Designing a small helical binder for a DUF3301 protein

A tyrosine on a helix stands out at this site on a DUF3301 domain-containing protein from Pseudomonadota, offering both a ring to pack against and a hydroxyl for hydrogen bonds. All structures and binding outcomes here are computed predictions, not experimental measurements.

Target sequence: MIDHFIFIMLLLSGFFYWYHGQKVKELAYKATREHCQAVQVQMLDEYVAGHSLWFKRDKYGKMQLRRTFTFEFASTGEQRYNGKIIMLGEQVESIVMEPYRVDWG

Starting binder, 65 residues: QEESEEEAEELFILAQVAIDAVLNGPPEEFLERIEEEGDEKLLRLGKIALPFARAFYSFFKAFNQ

Backbone model:
């Protein structure tokens, strides 16, 4: 009896861990892609990589999962640059991009 | 006295972080980082979350053998 309950709770926790992680990763990807388009850089490889998971309280005092993802982008040349997108819960906390060259003309 | 709903939410968040720490990093670092924040409630909740995460890992590891 208790072994079945513990087994079910472990399965649910594992599924939620994976499911929510994938959901937030997808949200991070979409936000990164939109940001790169807005600043006229090209997101390379079209993916974000999970880098760390921690927690942080938001501005309202609620504790949220804080995830940091990394991505690569190119501006107008052959240079590859690194960026990070930080998600707090399901919202974008920040997007940090390496200094990069932009050719406006 | 704290709201039990908020403590349950905080415990759930810490459980997710603990699972990640056991799967991808050293679990000893999880409690050490919480201790450094100096929040006794979070440390108590983390001490509950870590055994749960270790049980998850043991179950997961046995399943992959």
């Amino acid at each position: 009896m208790i072994d079945h309950f513990i087994f079910i709770m472990l399965l649910l926790s594992g599924f939620f861990y994976w499911y929510h992680g994938q959901k937030v990763k997808e949200l991070a990807y979409k936000a990164t892609r939109e940001h790169c388009q807005a600043v006229q850089v090209q997101m390379l490889d079209e993916y974000v990589a999970g880098h760390s998971l921690w927690f942080k309280r938001d501005k309202y005092g609620k504790m949220q999962l804080r995830r940091t993802f990394t991505f690569e982008f190119a501006s107008t040349g052959e240079q590859r640059y690194n960026g990070k997108i930080i998600m707090l819960g399901e919202q974008v906390e920040s997007i940090v991009m390496e200094p990069y060259r932009v050719d406006w003309g | 006295q704290e709201e039990s709903e908020e403590e349950a939410e905080e415990l759930f968040i810490l459980a997710q972080v603990a699972i990640d720490a056991v799967l991808n990093g050293p679990p000893e670092e999880f409690l050490e980082r919480i201790e450094e924040e100096g929040d006794e409630k979070l440390l108590r909740l983390g001490k509950i979350a870590l055994p749960f995460a270790r049980a998850f890992y043991s179950f997961f590891k046995a399943f992959n053998q």

The tyrosine is target Y17. The site also includes the largely nonpolar helix leading up to it and strands bearing W54, F55, R57, M63 and L65. All mutations are in the three-helix binder, and each design is made from and compared with the reference, the best design so far.

Problem: Binder E10 forms a salt bridge with target R57 and touches M63, F56 lies against target L10 and G14, and F63 has no steady contact. What follows from E to D at position 10, F to H at 56 and F to L at 63?

Solution: The calculation favors this design, which becomes the reference. D10 keeps the glutamate's contacts, and L63 stays clear of the target. H56 still packs but also hydrogen-bonds to the backbone of target L10 and G14, which phenylalanine cannot do. That may explain the gain, though no mutation is isolated.

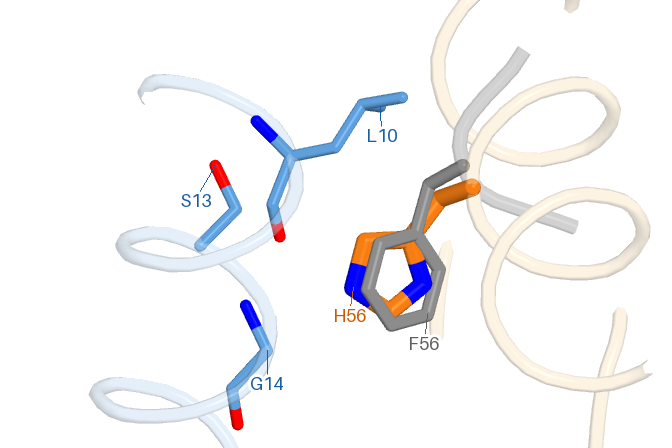
F to H at position 56 beside target L10, S13 and G14, with the old side chain gray, the new one orange and target residues blue. These views use one predicted model apiece and draw its polar contacts as dashes; the text goes by what most predictions agree on, which may be fewer bonds.

Problem: What about Q to E at position 16, V to F at 17, E to K at 37 and L to M at 63? Binder Q16 touches target F16, Y17 and L65 and bonds to the Y17 backbone. V17 packs against target W54 and F55, E37 grazes them, and L63 has no steady partner.

Solution: The design scores far below the reference, and the model cannot place it reliably. A large ring at 17 may crowd the target's aromatic pair, but that is a guess.

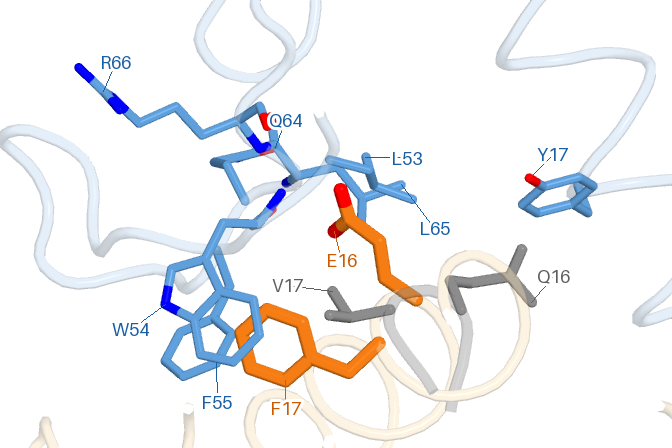
Q to E at position 16 and V to F at 17, laid onto the earlier pose near target Y17, W54, F55 and L65.

Problem: Binder A55, on the third helix, only brushes target L10. How does A to L at position 55 fare?

Solution: The modelled interaction gets stronger, and L55 is carried forward. It lightly touches target I6 as well as L10, while binder F59 and F60 lose some packing. Extra nonpolar reach plausibly helps, though such faint contacts explain little.

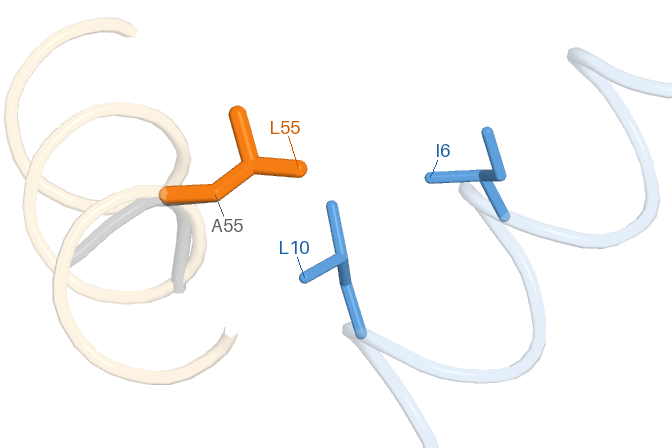
A to L at position 55, with target I6 and L10.

Problem: Binder I13 rests on target M63 and L65. What does I to V at position 13 do?

Solution: By the model, this design is less likely to bind, so the reference stands. Valine keeps both partners, but binder F59 and F60 lose packing on the target helix. The smaller side chain may shift how this particular binder sits.

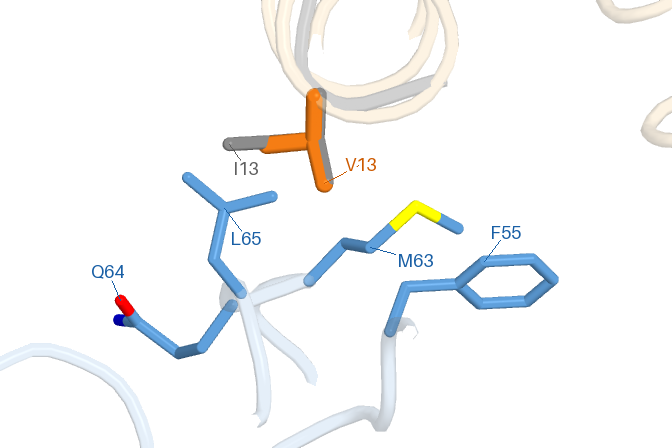
I to V at position 13, with target F55, M63 and L65.

Problem: Binder E9 grazes target K62, E37 meets F55, and F59 and F60 together cover target F7, L10 and L11. What comes of E to L at position 9, E to F at 37, and F to L at both 59 and 60?

Solution: The set is predicted to destabilize the complex greatly, leaving no dependable pose. Two leucines may cover the target helix less well than two rings, although the other mutations could also be responsible.

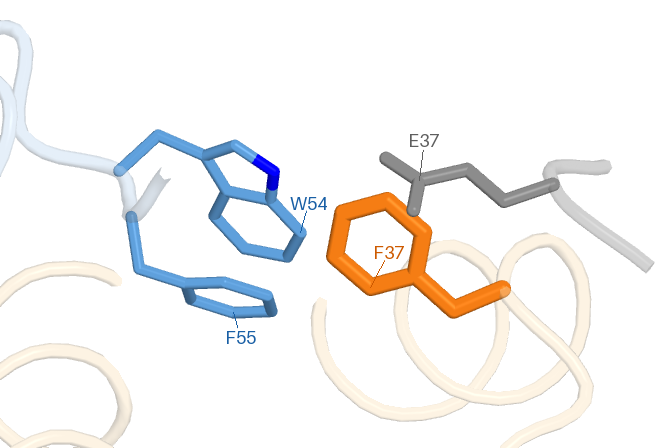
E to F at position 37, with target W54 and F55.

Problem: Binder E6 forms a salt bridge with target R57. What is the effect of E to R at position 6?

Solution: The design scores level with the reference and is not kept. R6 puts a positive charge near target R57 at no evident cost, suggesting that this bridge contributes little.

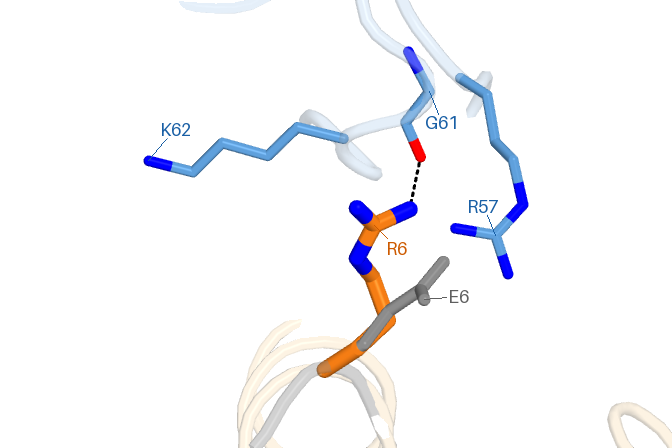
E to R at position 6, with target R57, G61 and K62.

Problem: What happens with D to E at position 10, P to E at 26 and H to F at 56? Binder D10 meets target R57 and M63, P26 sits in a loop without steady contact, and H56 bonds to the backbone of target L10 and G14.

Solution: The calculation strongly disfavors them. E10 retains the salt bridge, but F56 only packs against target G14, and binder Q16 loses its backbone bond too. This supports a role for the histidine's hydrogen bonds, though losing the loop proline may also matter.

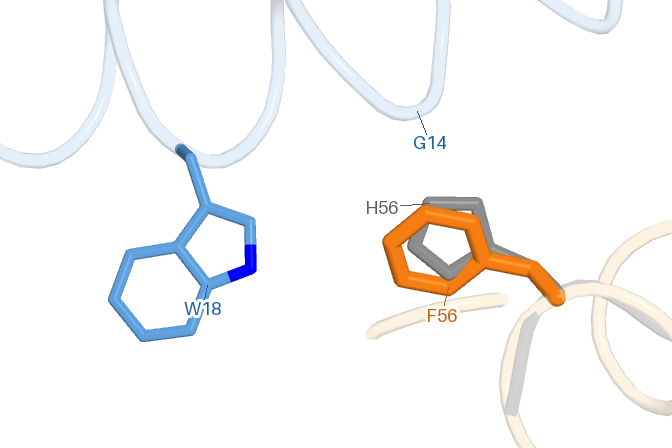
H to F at position 56 near target G14 and W18, with the old binder laid onto the new pose.

Problem: Binder L14 touches target F55 and M63, D20 hydrogen-bonds to Y17 and touches L53, R33 lies on W54, and F52 covers M9, L10 and S13. How do L to F at position 14, D to I at 20, R to Q at 33 and F to S at 52 fare?

Solution: The design is far less likely to bind, by the model, and its placement is uncertain. Isoleucine cannot hydrogen-bond to the tyrosine and serine offers little nonpolar surface, so several losses may add up.

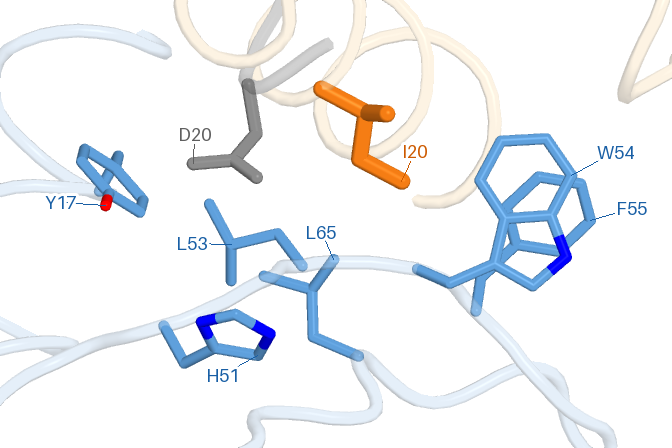
D to I at position 20, with target Y17, L53 and W54.

Problem: Binder E2 has no steady contact, E6 pairs with target R57, I13 rests on M63 and L65, and L23 lies on Y17. What follows from E to N at position 2, E to R at 6, I to V at 13 and L to K at 23?

Solution: Together they are predicted to stabilize the complex, and all four enter the reference. N2 and R6 make no steady contact, V13 and K23 keep their predecessors' partners, and binder L55, F59 and F60 gain packing on the target helix. Since V13 alone scored lower and R6 alone was neutral, the gain presumably comes from N2, K23 or the combination.

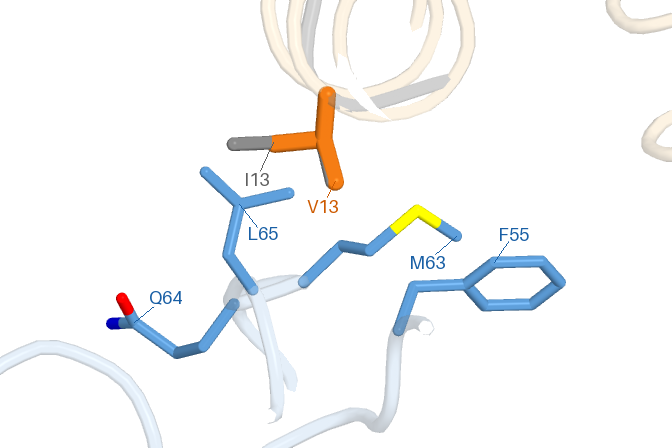
I to V at position 13, with target M63, Q64 and L65.

Problem: Binder Q16 bonds to the backbone of target S13 and Y17 and packs against F16, Y17 and L65. L42 touches target F55, and S58 has no steady partner. What about Q to L at position 16, L to I at 42 and S to A at 58?

Solution: The modelled interaction is about as strong as before, and the reference stays. L16 and I42 keep the packing, and binder H56 gains a bond to target S13. That bond or leucine's nonpolar surface may offset the lost glutamine bonds.

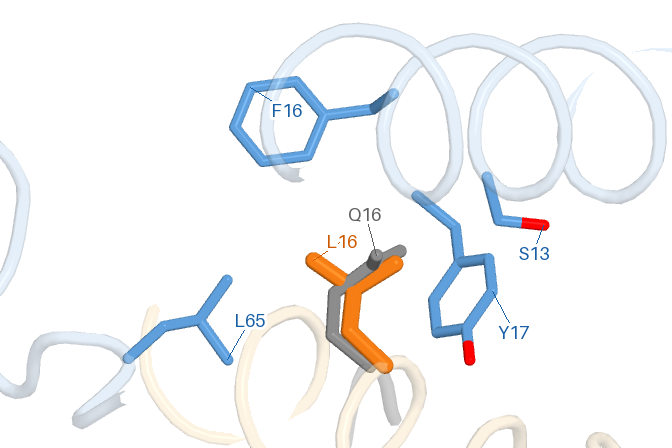
Q to L at position 16, with target S13, F16, Y17 and L65.

Problem: What comes of D to L at position 20, F to D at 30, I to S at 34 and E to M at 37? Binder D20 bonds to target Y17, while the other three, on the second helix, cover target W54 and F55.

Solution: The modelled interaction gets much weaker, with no convincing arrangement of the chains. Small polar groups at 30 and 34 probably suit the aromatic pair poorly, and position 20 can no longer bond to the tyrosine.

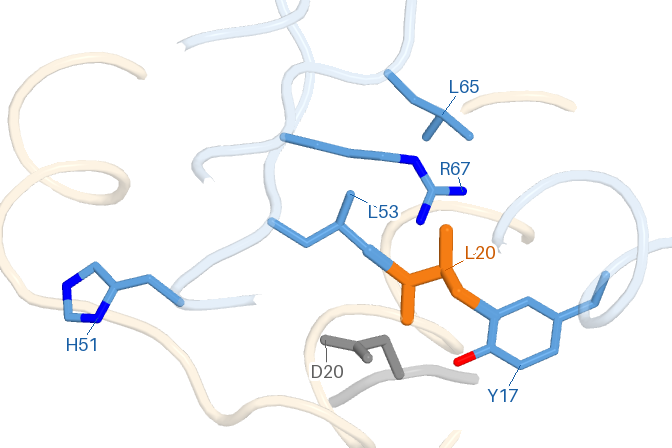
D to L at position 20, with target Y17, H51 and L53.

Problem: Binder Q16 packs and hydrogen-bonds around target Y17, K41 has no steady contact, and L42 touches target F55. How do Q to L at position 16, K to E at 41 and L to I at 42 compare?

Solution: The calculation has no clear preference, so none is kept. L16 again packs without the backbone bonds, I42 also reaches target M63, and binder H56 bonds to target S13. Position 16 appears to tolerate leucine, at least alongside I42.

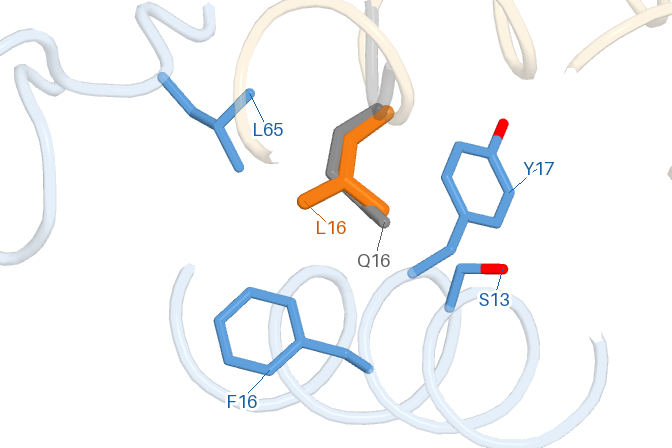
Q to L at position 16 among target S13, F16, Y17 and L65.

Problem: Binder E40, in the third helix, makes no steady contact with the target. What does E to P at position 40 do?

Solution: Predicted stability hardly changes, and the reference remains. P40 also stays off the target. Proline often disrupts helices but may be tolerated so near the start of one.

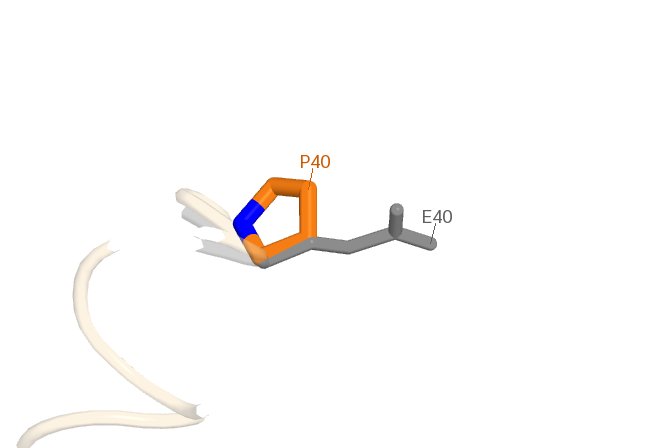
E to P at position 40, with no target residue close enough to draw.

Problem: Binder F12 touches target F16, L14 and E37 touch F55, and Q16 packs and bonds around Y17. What follows from F to Y at position 12, L to R at 14, Q to L at 16 and E to Y at 37?

Solution: This design scores far below the reference and has no trustworthy pose. Leucine at 16 was tolerated earlier, so suspicion falls on the others, especially the charged arginine at a nonpolar contact.

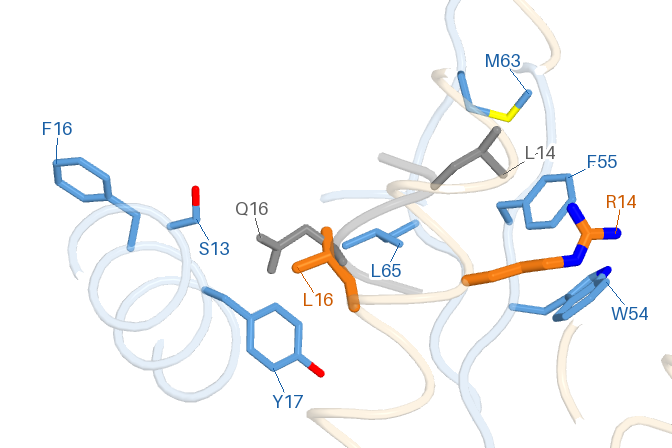
Q to L at position 16 and L to R at 14, with target F16, Y17, F55 and M63.

Problem: Binder I19 and K23 lie against target Y17, and R33 against W54. What about I to L at position 19, K to F at 23 and R to L at 33?

Solution: The calculation heavily disfavors the design and settles on no clear pose. Altered shapes around the two target rings may be the cause, but the contacts cannot tell us.

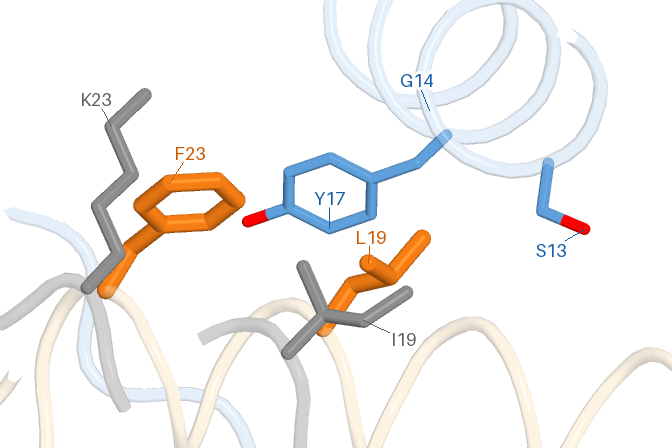
I to L at position 19 and K to F at 23, with target S13, G14 and Y17.

Problem: How do D to F at position 10, V to A at 13 and Q to E at 16 fare? Binder D10 pairs with target R57, V13 rests on M63 and L65, and Q16 bonds to the backbone of S13 and Y17.

Solution: The model finds binding far less likely and gives no reliable placement. Phenylalanine cannot form a salt bridge, alanine fills less space, and charged glutamate lacks glutamine's hydrogen-bond donor. Any of these could contribute.

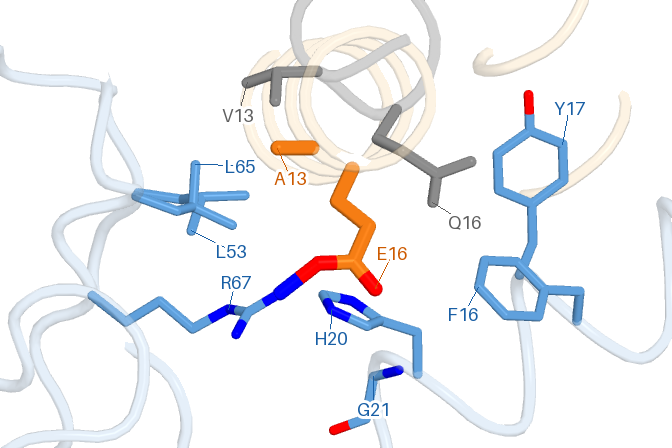
Q to E at position 16 and V to A at 13, with target F16, Y17 and L65.

Problem: Binder D20 bonds to target Y17, R33 lies on W54, and E37 on F55. What comes of D to M at position 20, R to I at 33 and E to L at 37?

Solution: A large destabilization of the complex is predicted, and the pose is unresolved. These charged residues may supply useful polar groups as well as packing, which nonpolar replacements cannot match.

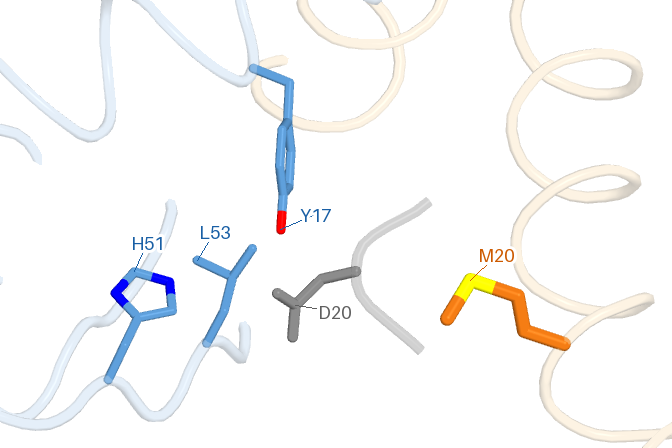
D to M at position 20, laid onto the earlier pose near target Y17, H51 and L53.

Problem: Binder D10 pairs with target R57, Q16 bonds to the helix backbone, and F52 covers target M9, L10 and S13. What happens with D to L at position 10, Q to E at 16 and F to Y at 52?

Solution: The modelled interaction weakens sharply. E16 gains a salt bridge with target R67, and Y52 a hydrogen bond to S13. However, the bridge at 10, the backbone bonds at 16, the packing at 52 and binder D20's hold on target Y17 all disappear, which probably outweighs the gains.

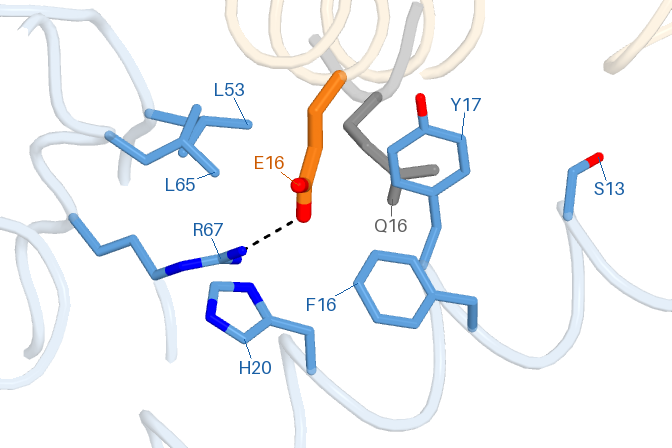
Q to E at position 16, with target F16, Y17, L65 and R67.

Problem: Binder Q16 bonds to the target's helix backbone, V17 touches target W54 and F55, K23 lies on Y17, and F52 covers M9, L10 and S13. What about Q to E at position 16, V to I at 17, K to Q at 23 and F to Y at 52?

Solution: The design scores below the reference and is set aside. I17 additionally reaches target L53 and L65, Q23 bonds to Y17, and Y52 to S13. These may not make up for the lost backbone bonds at 16, reduced packing at 52, and binder I34 leaving target F55.

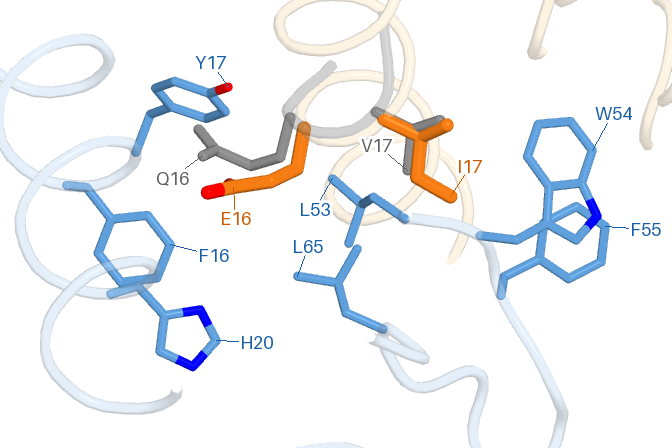
Q to E at position 16 and V to I at 17, with target Y17, L53, W54, F55 and L65.

The best design overall is the reference that introduced N2, R6, V13 and K23, and it also carries D10, L55, H56 and L63. It scores far above the start, with a confidently predicted interface.

Final binder: QNESEREAEDLFVLAQVAIDAVKNGPPEEFLERIEEEGDEKLLRLGKIALPFARLHYSFFKALNQ

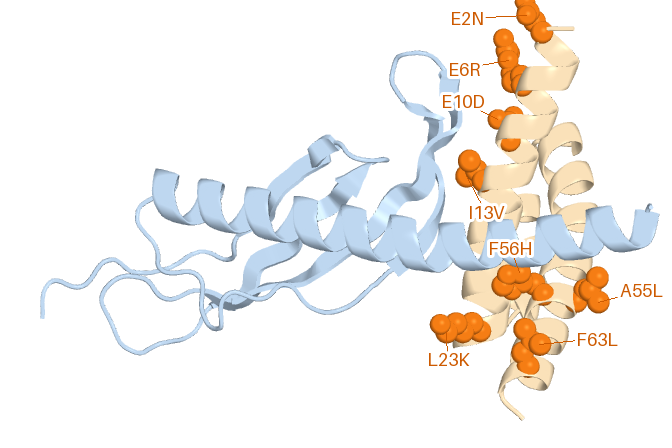
The final complex, with the target pale blue, the binder pale orange and side chains that differ from the start as orange spheres.

For this target, the predictions favor a binder that holds both the helix and the strands. Along the target helix, they favor phenylalanines at binder positions 52, 59 and 60, leucine at 55, and a histidine at 56 able to bond to the backbone. Around target Y17, they favor aspartate at 20, glutamine or leucine at 16, and packing from I19 and K23. Over the strands, they favor nonpolar side chains at 13, 14, 17, 30, 34 and 42, bordered by R33 and E37, with an acid at 10 facing target R57. Positions 6 and 40 appear tolerant.

The predictions argue against glutamate at 16, nonpolar residues at 10 or 20, replacing R33 or E37, and charged or small polar groups in the nonpolar patches. These warnings come from combined mutations, so the share of each remains uncertain.